Q: How does a nanobody grip a patch of beta sheet where small and hydrophobic residues lie among polar and acidic ones? The target here is a secreted protein from Pseudomonas.

Target sequence: MKHQTLLISFLCCISLFANATDVPIKEGMSFVSARKALLQSGWKPNKTYSGEYGVENILMRKGFVEVESCSMGVQYCIFNYTKNNTCLGVGTVGEEIKDMRIYSWNFECPDVEQENLEK

Starting nanobody: QLQLVESGGGLVQAGGSMRLSCAASRNIDFYSMGWHRQAPGKQRELVAKIYVTGTEYADSVKGRFTISRDNTKNTVYLQMNSLKVEDTAVYYCAAYRLSSGATYWGQGTQVTVSS

Co-folded model of the target and the binder:
């Protein structure tokens, strides 16, 4: 007489998620809408700009202290945020805040100032 | 923090072509990238620079060299065509980000153009 006891395999496939940090922004989204969604989700502006001139200073005076830098010519800007020791960098294209669109983002922290590295 | 590693250098005959690669240790979307070179006894000079959308070339390489980037691979390239003996140098990859004030350098790769 053969019968081994039935093993109930607990097949809870862990829907292991989701390794990418979920942010409420997407490419092409209005920066104004994206910023609102980020702040509402607990992201905080991360101040990194230390210069005195340029578009960056204008943006800071308008309350966008998270601006890191903006390119000349076609204007691309970087804005930095933090949440729970995680960094978020957000790239925009556009001249005026109201026209800025998201083109890219990543979870790299901005570099801290360090000595020039020369060979 | 950001590390750059060049590859693809070596010996090539004048008139030949060579492609250099620069692998970055992290995302480079927000970096301007560049290639510099230093010939023996000379100062390091800019060869090519690539911004988010634009490029810049030294006059001595315009029309012969092309800088490009593949941000999905965190890699920058220098395609060098119609090489001349005077292109012989150590070629360095560089990364620039204004907030830190730093320029990040690779170790360099030797390019030798023989006549």
């Amino acid at each position: 007489m053969k019968h081994q006891t039935l093993l109930i395999s607990f097949l809870c496939c862990i829907s292991l998620f989701a390794n990418a940090t979920d942010v409420p922004i997407k490419e092409g989204m209005s920066f104004v809408s994206a910023r609102k969604a980020l702040l509402q989700s607990g992201w905080k502006p991360n101040k990194t700009y230390s210069g005195e001139y340029g578009v960056e200073n204008i943006l800071m005076r308008k309350g966008f202290v998270e601006v890191e830098s903006c390119s000349m010519g076609v204007q691309y800007c970087i804005f930095n945020y933090t949440k729970n020791n995680t960094c978020l960098g957000v790239g925009t294209v556009g001249e005026e805040i109201k026209d800025m669109r998201i083109y890219s983002w990543n979870f790299e922290c901005p570099d801290v100032e360090q000595e020039n590295l020369e060979k | 923090q950001l590390q750059l590693v060049e590859s693809g250098g070596g010996l090539v005959q004048a008139g030949g072509s060579m492609r250099l690669s620069c692998a970055a240790s992290r995302n480079i979307d927000f970096y301007s990238m560049g290639w510099h070179r230093q010939a023996p006894g000379k100062q390091r000079e800019l060869v090519a620079k690539i911004y988010v959308t634009g490029t810049e070339y030294a006059d001595s390489v315009k029309g012969r060299f092309t800088i490009s980037r593949d941000n999905t691979k965190n890699t920058v390239y220098l395609q060098m065509n119609s090489l001349k003996v005077e292109d012989t140098a150590v070629y360095y990859c560089a990364a620039y980000r204004l907030s830190s004030g730093a320029t990040y350098w690779g170790q360099g790769t030797q390019v030798t153009v023989s006549s």

A: It has to cover the nonpolar surface while giving partners to any polar groups it shields from water. All structures and binding effects here are computed, not measured, and may be mistaken. Residues belong to the nanobody unless called the target's.

Q: The first step is R97S with S100K. In CDR3, Arg97 forms a salt bridge with target Glu68, and Ser100 rests against target Asp111. What happens?

A: The pair is predicted to diminish binding, and no reliable pose emerges. Losing the salt bridge is a plausible cause.

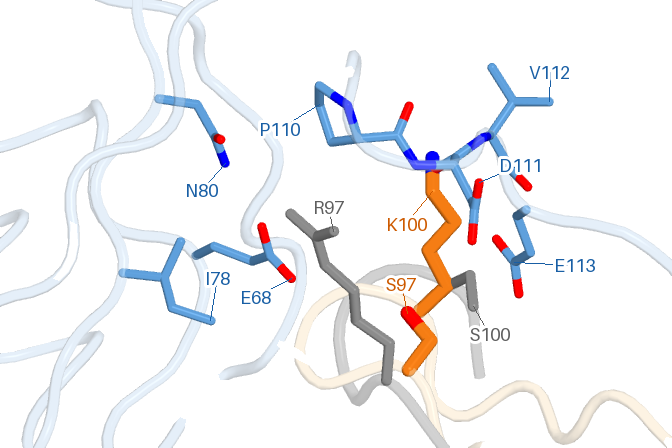
R97S and S100K are overlaid on the earlier pose near target Glu68 and Asp111, with old side chains gray, new ones orange and target residues blue. These views use one predicted model apiece and draw its polar contacts as dashes; the text goes by what most predictions agree on, which may be fewer bonds.

Q: What about D29M, F30S, T53R and R97Y? In CDR1, Asp29 hydrogen-bonds to target Ser104, and Phe30 covers target Ile78, Gly89, Val90, Gly91, Ser104 and Asn106. Thr53 in CDR2 meets target Tyr76, and Arg97 holds the salt bridge.

A: This scores far below the start, with its placement uncertain. Glycines leave room on a sheet for a ring to lie flat, and serine probably cannot fill that space.

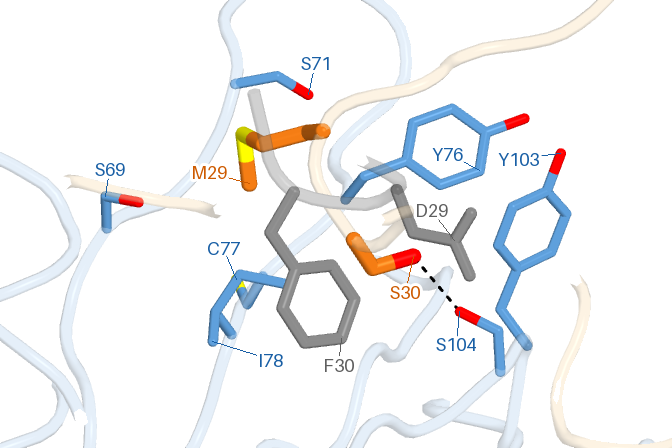
F30S and D29M are shown with target Tyr76, Ile78 and Ser104.

Q: And D29Y with S100L, replacing the partners of target Ser104 and Asp111?

A: They are expected to reduce affinity sharply. No dependable structure explains it, though bulkier, greasier groups may suit these polar contacts poorly.

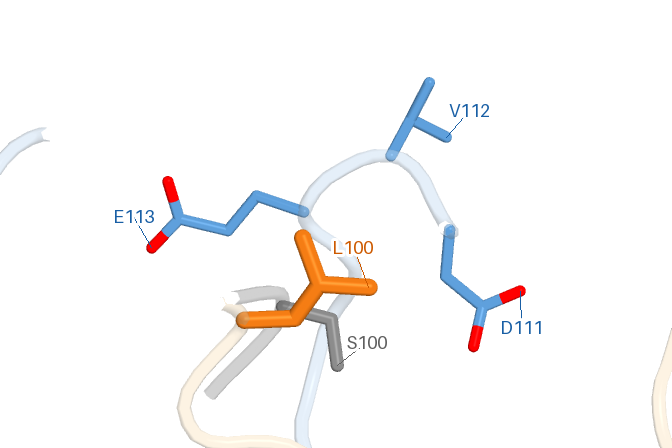
S100L is overlaid on the earlier pose beside target Asp111.

Q: Tyr31 hydrogen-bonds to target Asp111, while Arg97 pairs with target Glu68. How do Y31W and R97H fare?

A: They score far below the start, and the pose is unresolved. Tryptophan lacks the hydroxyl and histidine is shorter and mostly neutral, so both acids may lose their partners.

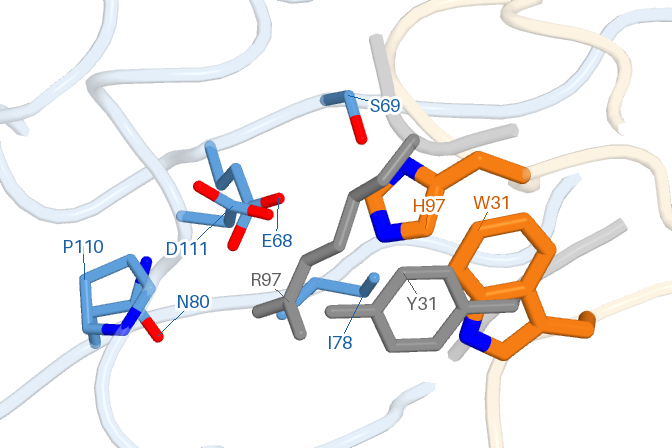
Y31W and R97H appear with target Glu68 and Asp111.

Q: Next come F30N, V52I, S100V and T103D. Phe30 lies on the sheet, Val52 on target Tyr76 and Ser100 on target Asp111, while Thr103 has no lasting contact.

A: The set is predicted to diminish binding greatly. Its contacts are uncertain, but a small, polar asparagine seems a poor stand-in for the phenyl ring.

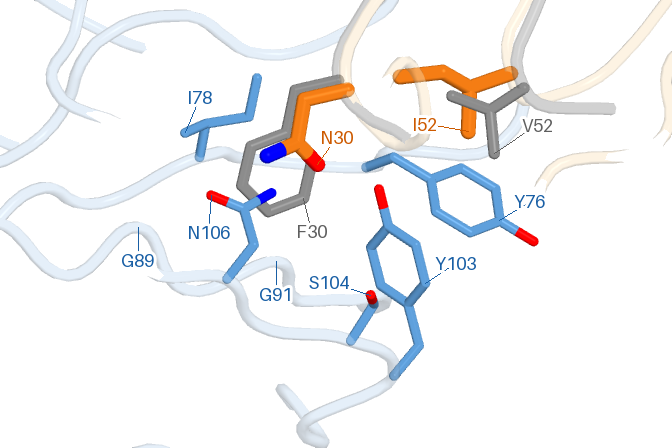
F30N and V52I are overlaid on the earlier pose near target Tyr76, Ile78 and Gly91.

Q: What of F30L, T53F, R97Y and G101Y? The first three positions touch the target's sheet, Tyr76 and Glu68 respectively, and Gly101 has no regular partner.

A: A large reduction in affinity is expected, with no clear pose. Removing both the Phe30 ring and the Arg97 charge could account for it.

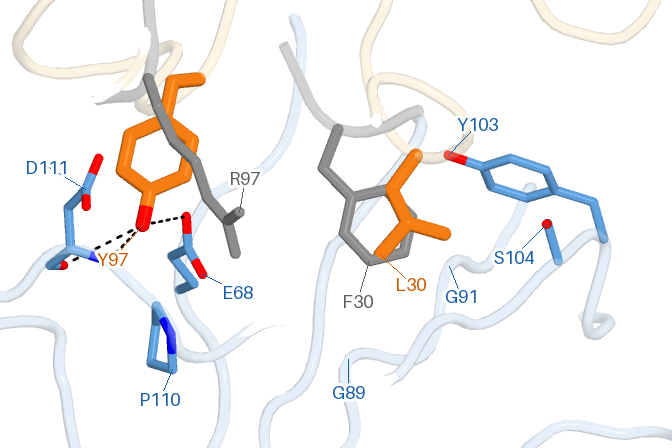
F30L and R97Y are shown with target Glu68, Gly89 and Gly91.

Q: D29E, Y31N and R97K alter the partners of target Ser104, Asp111 and Glu68. What is the result?

A: It scores far below the start and cannot be placed reliably. Every charge is preserved, which suggests that reach and shape matter too.

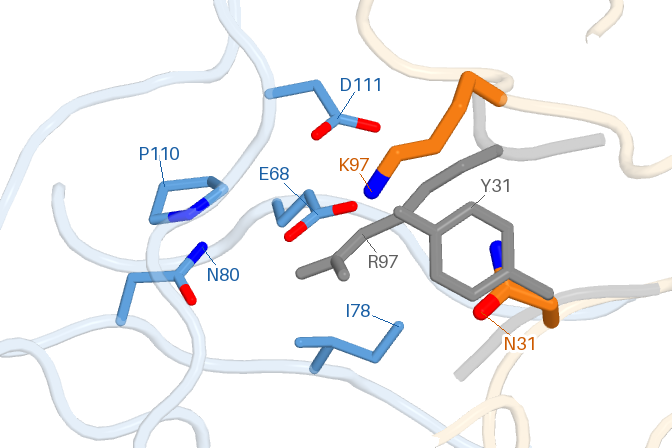
R97K and Y31N are overlaid on the earlier pose near target Glu68 and Asp111.

Q: And F30Y, V52Y and L98N? Phe30 covers the sheet, Val52 meets target Tyr76, and Leu98 grazes target Ser69.

A: These are predicted to diminish binding strongly, leaving the start as the running best. The pose is unsettled; burying a hydroxyl at position 30 is one possible cost.

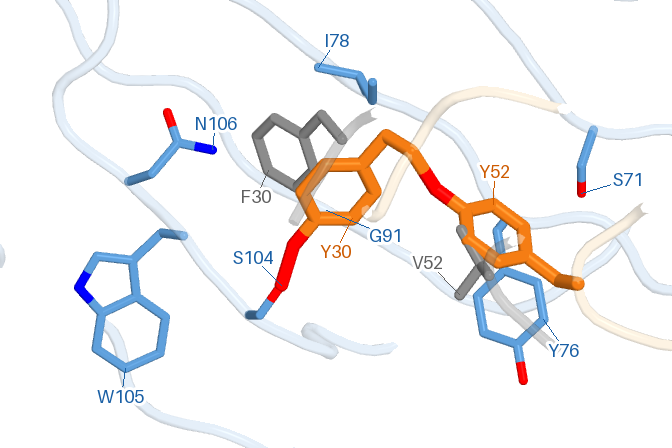
F30Y and V52Y appear with target Tyr76, Ile78 and Gly91.

Q: How about D29N with G101A? Asp29 bonds to target Ser104, and Gly101 touches nothing consistently.

A: The pair is predicted to boost binding and becomes the running best. In a shifted pose, Asn29 hydrogen-bonds to target Ser104, Asn106 and the Trp105 backbone, while Ala101 stays free. Asn27 trades its bond to target Asn106 for bonds to target Glu108. An amide both donates and accepts hydrogen bonds, which may help in this pose, but neither substitution is tested alone.

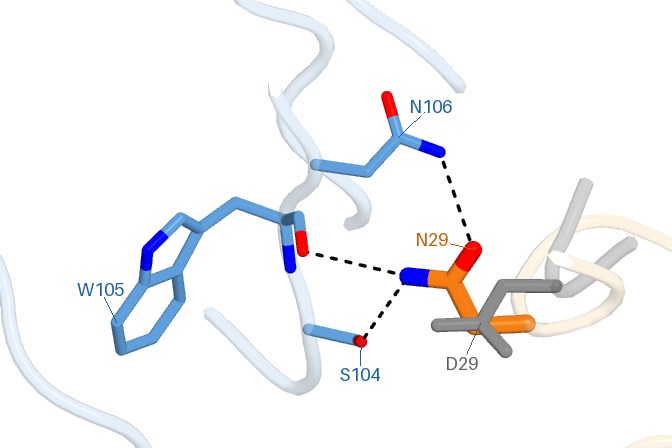
D29N is shown with target Ser104, Trp105 and Asn106.

Q: On that design come R26S, V52F, T53E and G54D. Here Arg26 touches target Glu108 and pairs with target Asp111, Val52 meets target Tyr76 and Tyr103, Thr53 bonds to target Tyr76, and Gly54 has no stable contact.

A: They are expected to enhance affinity greatly, and all are carried forward. The pose moves, and Phe52 spreads over target Ser71, Tyr76, Ile78 and Tyr103. Glu53 keeps the bond to target Tyr76 and reaches target Val74, while Asp54 bonds to the backbone of target Met72 and Gly73. Ser26 only brushes target Glu108. Fuller engagement of CDR2 is the likely reason.

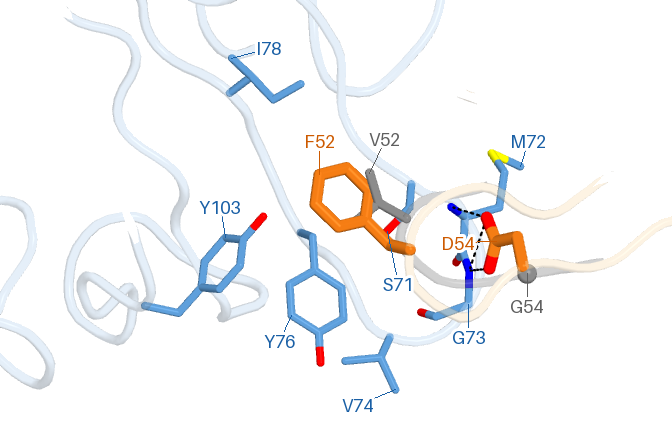
V52F and G54D are shown near target Met72, Gly73, Tyr76 and Tyr103, with the old binder overlaid on the new pose.

Q: What follows from N27Y, F30R, E53D and Y104L? Asn27 now skims target Asn106 and Glu108, Phe30 covers the sheet, Glu53 meets target Val74 and Tyr76, and Tyr104 grazes target Asp111.

A: The variant scores far below the running best and lacks a trustworthy pose. Placing a charged arginine on the nonpolar patch is a reasonable suspect.

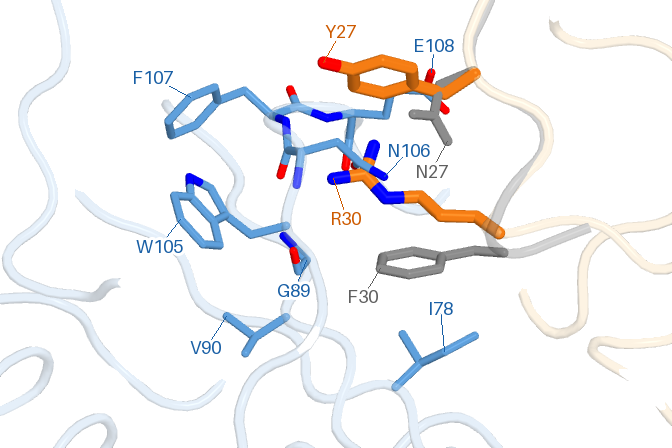
F30R and N27Y are overlaid on the earlier pose near target Ile78, Val90 and Asn106.

Q: And N27R with A101K? Asn27 has those same light contacts, and Ala101 now leans on target Glu113.

A: This is expected to reduce affinity. Arg27 bonds to the backbone of target Trp105, while Lys101 merely brushes target Gln114 and Leu117. Neither new charge finds a salt bridge, which may explain the loss.

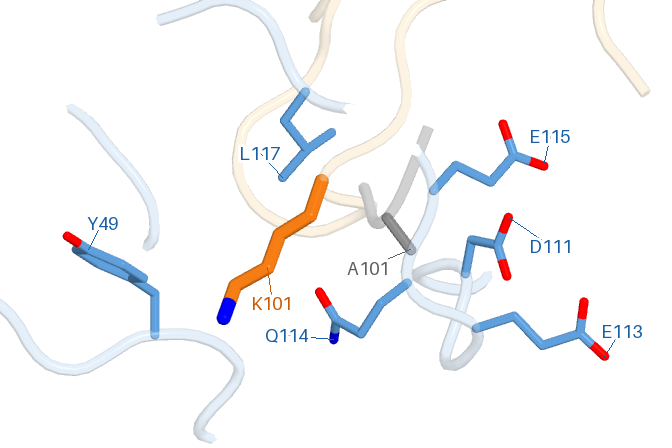
A101K appears with target Glu113, Gln114 and Leu117.

Q: What about N29D, S32V and A101S? Asn29 by now only skims target Tyr103 and Ser104, Ser32 has no lasting contact, and Ala101 meets target Glu113.

A: This step scores above the running best and replaces it. Asp29 lightly touches target Ser104, Trp105 and Asn106, and neither Val32 nor Ser101 has a steady partner. As the pose shifts, Asn27 regains its bond to target Asn106, while Phe52 leaves target Ser71 and Ile78. The contacts do not clearly explain the gain.

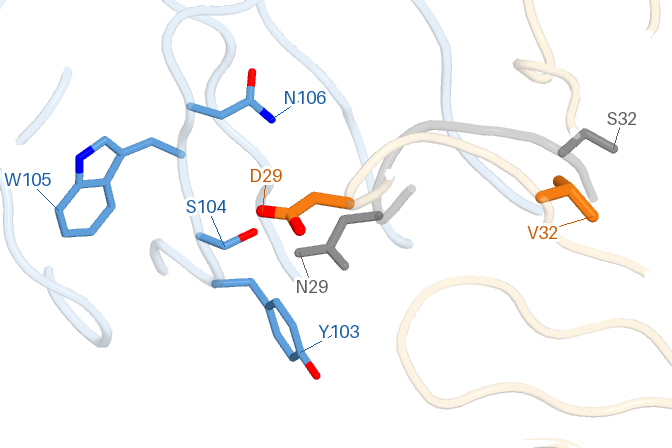
N29D and S32V are shown with target Ser104, Trp105 and Asn106.

Q: Then N27Y and F52R? Asn27 bonds to target Asn106 and touches target Glu108, and Phe52 sits against target Tyr76 and Tyr103.

A: Binding is predicted to diminish steeply. In an altered pose, Tyr27 lies along target Asn106, Phe107 and Glu108 without the hydrogen bond. Arg52 still meets both tyrosines and bonds to target Ser104. The lost amide bond or a partly buried charge may be responsible.

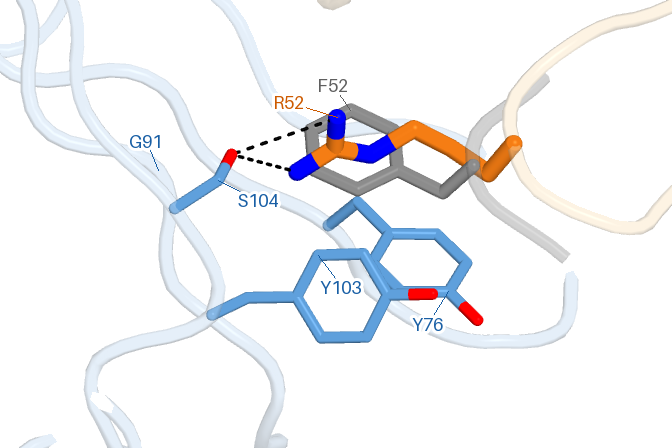
F52R appears with target Tyr76, Tyr103 and Ser104.

Q: How do S26G and F30L compare? Ser26 grazes target Glu108, and Phe30 covers target Ile78, Gly89, Val90, Gly91 and Asn106.

A: They score below the running best. The pose shifts, Gly26 has no regular contact, and Leu30 misses target Val90 and Gly91. Leucine probably covers this surface less fully than a flat ring.

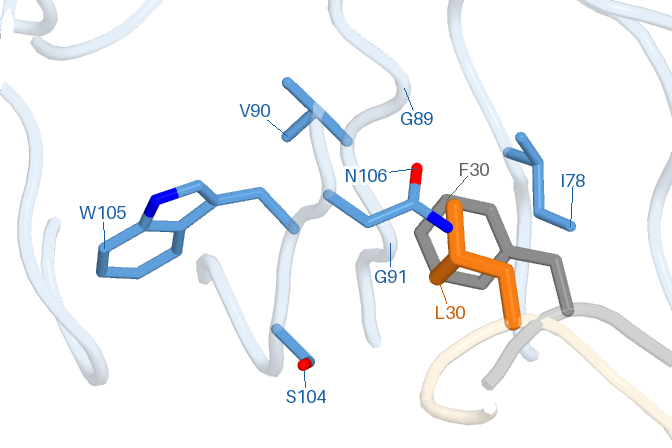
F30L is shown with target Ile78, Gly89, Val90 and Gly91.

Q: And N27R, F30W and S99G? Asn27 bonds to target Asn106, Phe30 covers the same patch, and Ser99 bonds to target Glu68.

A: They are expected to reduce affinity substantially. Trp30 spans the patch and bonds to target Tyr103, Arg27 bonds to target Ser104, and Gly99 reaches target Glu68 through its backbone. However, the pose moves, and Phe52 and Glu53 lose target Tyr103. The larger ring may displace CDR2, though the other substitutions could also contribute.

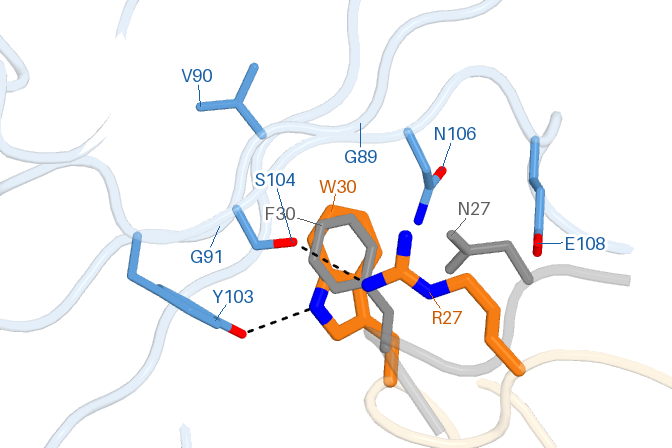
F30W and N27R appear with target Gly91, Tyr103, Ser104 and Asn106.

Q: What about F52D, R97S and L98V? Phe52 meets target Tyr76 and Tyr103, Arg97 pairs with target Glu68 and touches target Asp111, and Leu98 rests on target Ser71.

A: This scores far below the running best, with no reliable placement. Giving up aromatic packing and the salt bridge together is the likely cost.

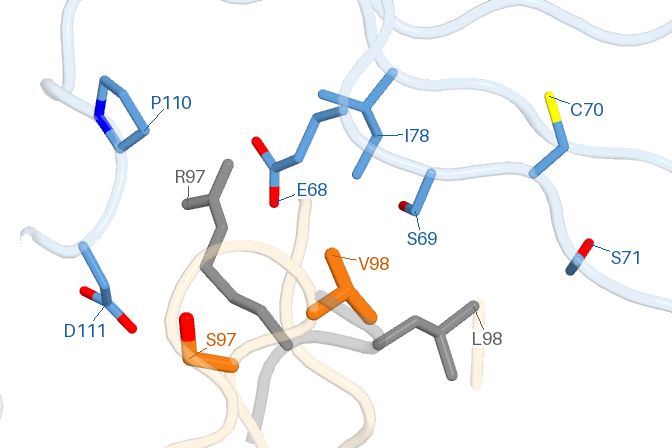
L98V and R97S are overlaid on the earlier pose near target Glu68, Ser71 and Asp111.

Q: Which design ranks highest overall?

A: The one from the N29D, S32V and A101S step. It scores far above the start and has a confidently modelled interface. It carries R26S, S32V, V52F, T53E, G54D and G101S, with position 29 back to aspartate.

Its sequence: QLQLVESGGGLVQAGGSMRLSCAASSNIDFYVMGWHRQAPGKQRELVAKIYFEDTEYADSVKGRFTISRDNTKNTVYLQMNSLKVEDTAVYYCAAYRLSSSATYWGQGTQVTVSS

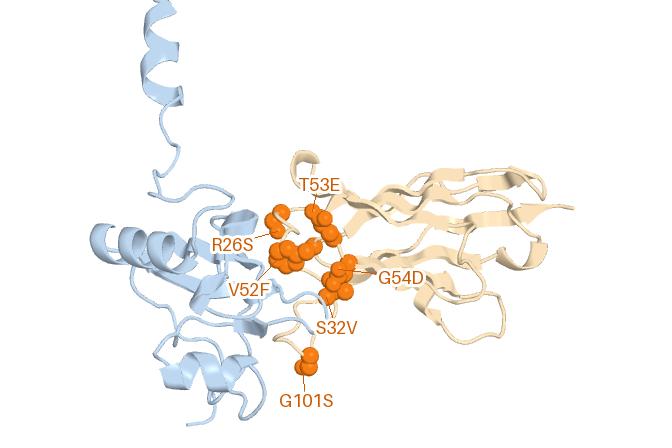
The whole final complex shows the target in pale blue and the nanobody in pale orange, with side chains that differ from the start as orange spheres.

Q: So what does this target want from a binder?

A: The predictions favor phenylalanine at position 30, lying over target Ile78 and Gly89 to Gly91, with Asn27 and Tyr31 hydrogen-bonding to target Asn106 and Asp111. In CDR2 they favor aromatic Phe52 against target Tyr76 and Tyr103, followed by acidic Glu53 and Asp54 at target Tyr103 and Val74. In CDR3, Arg97 and Ser99 supply target Glu68 with a salt bridge and a hydrogen bond. Position 29 accommodates aspartate or asparagine.

They disfavor replacing Phe30 or Arg97, even with similar residues, adding bulk at position 27, or putting a charge at position 52. Because every step combines substitutions, each of these preferences is an inference.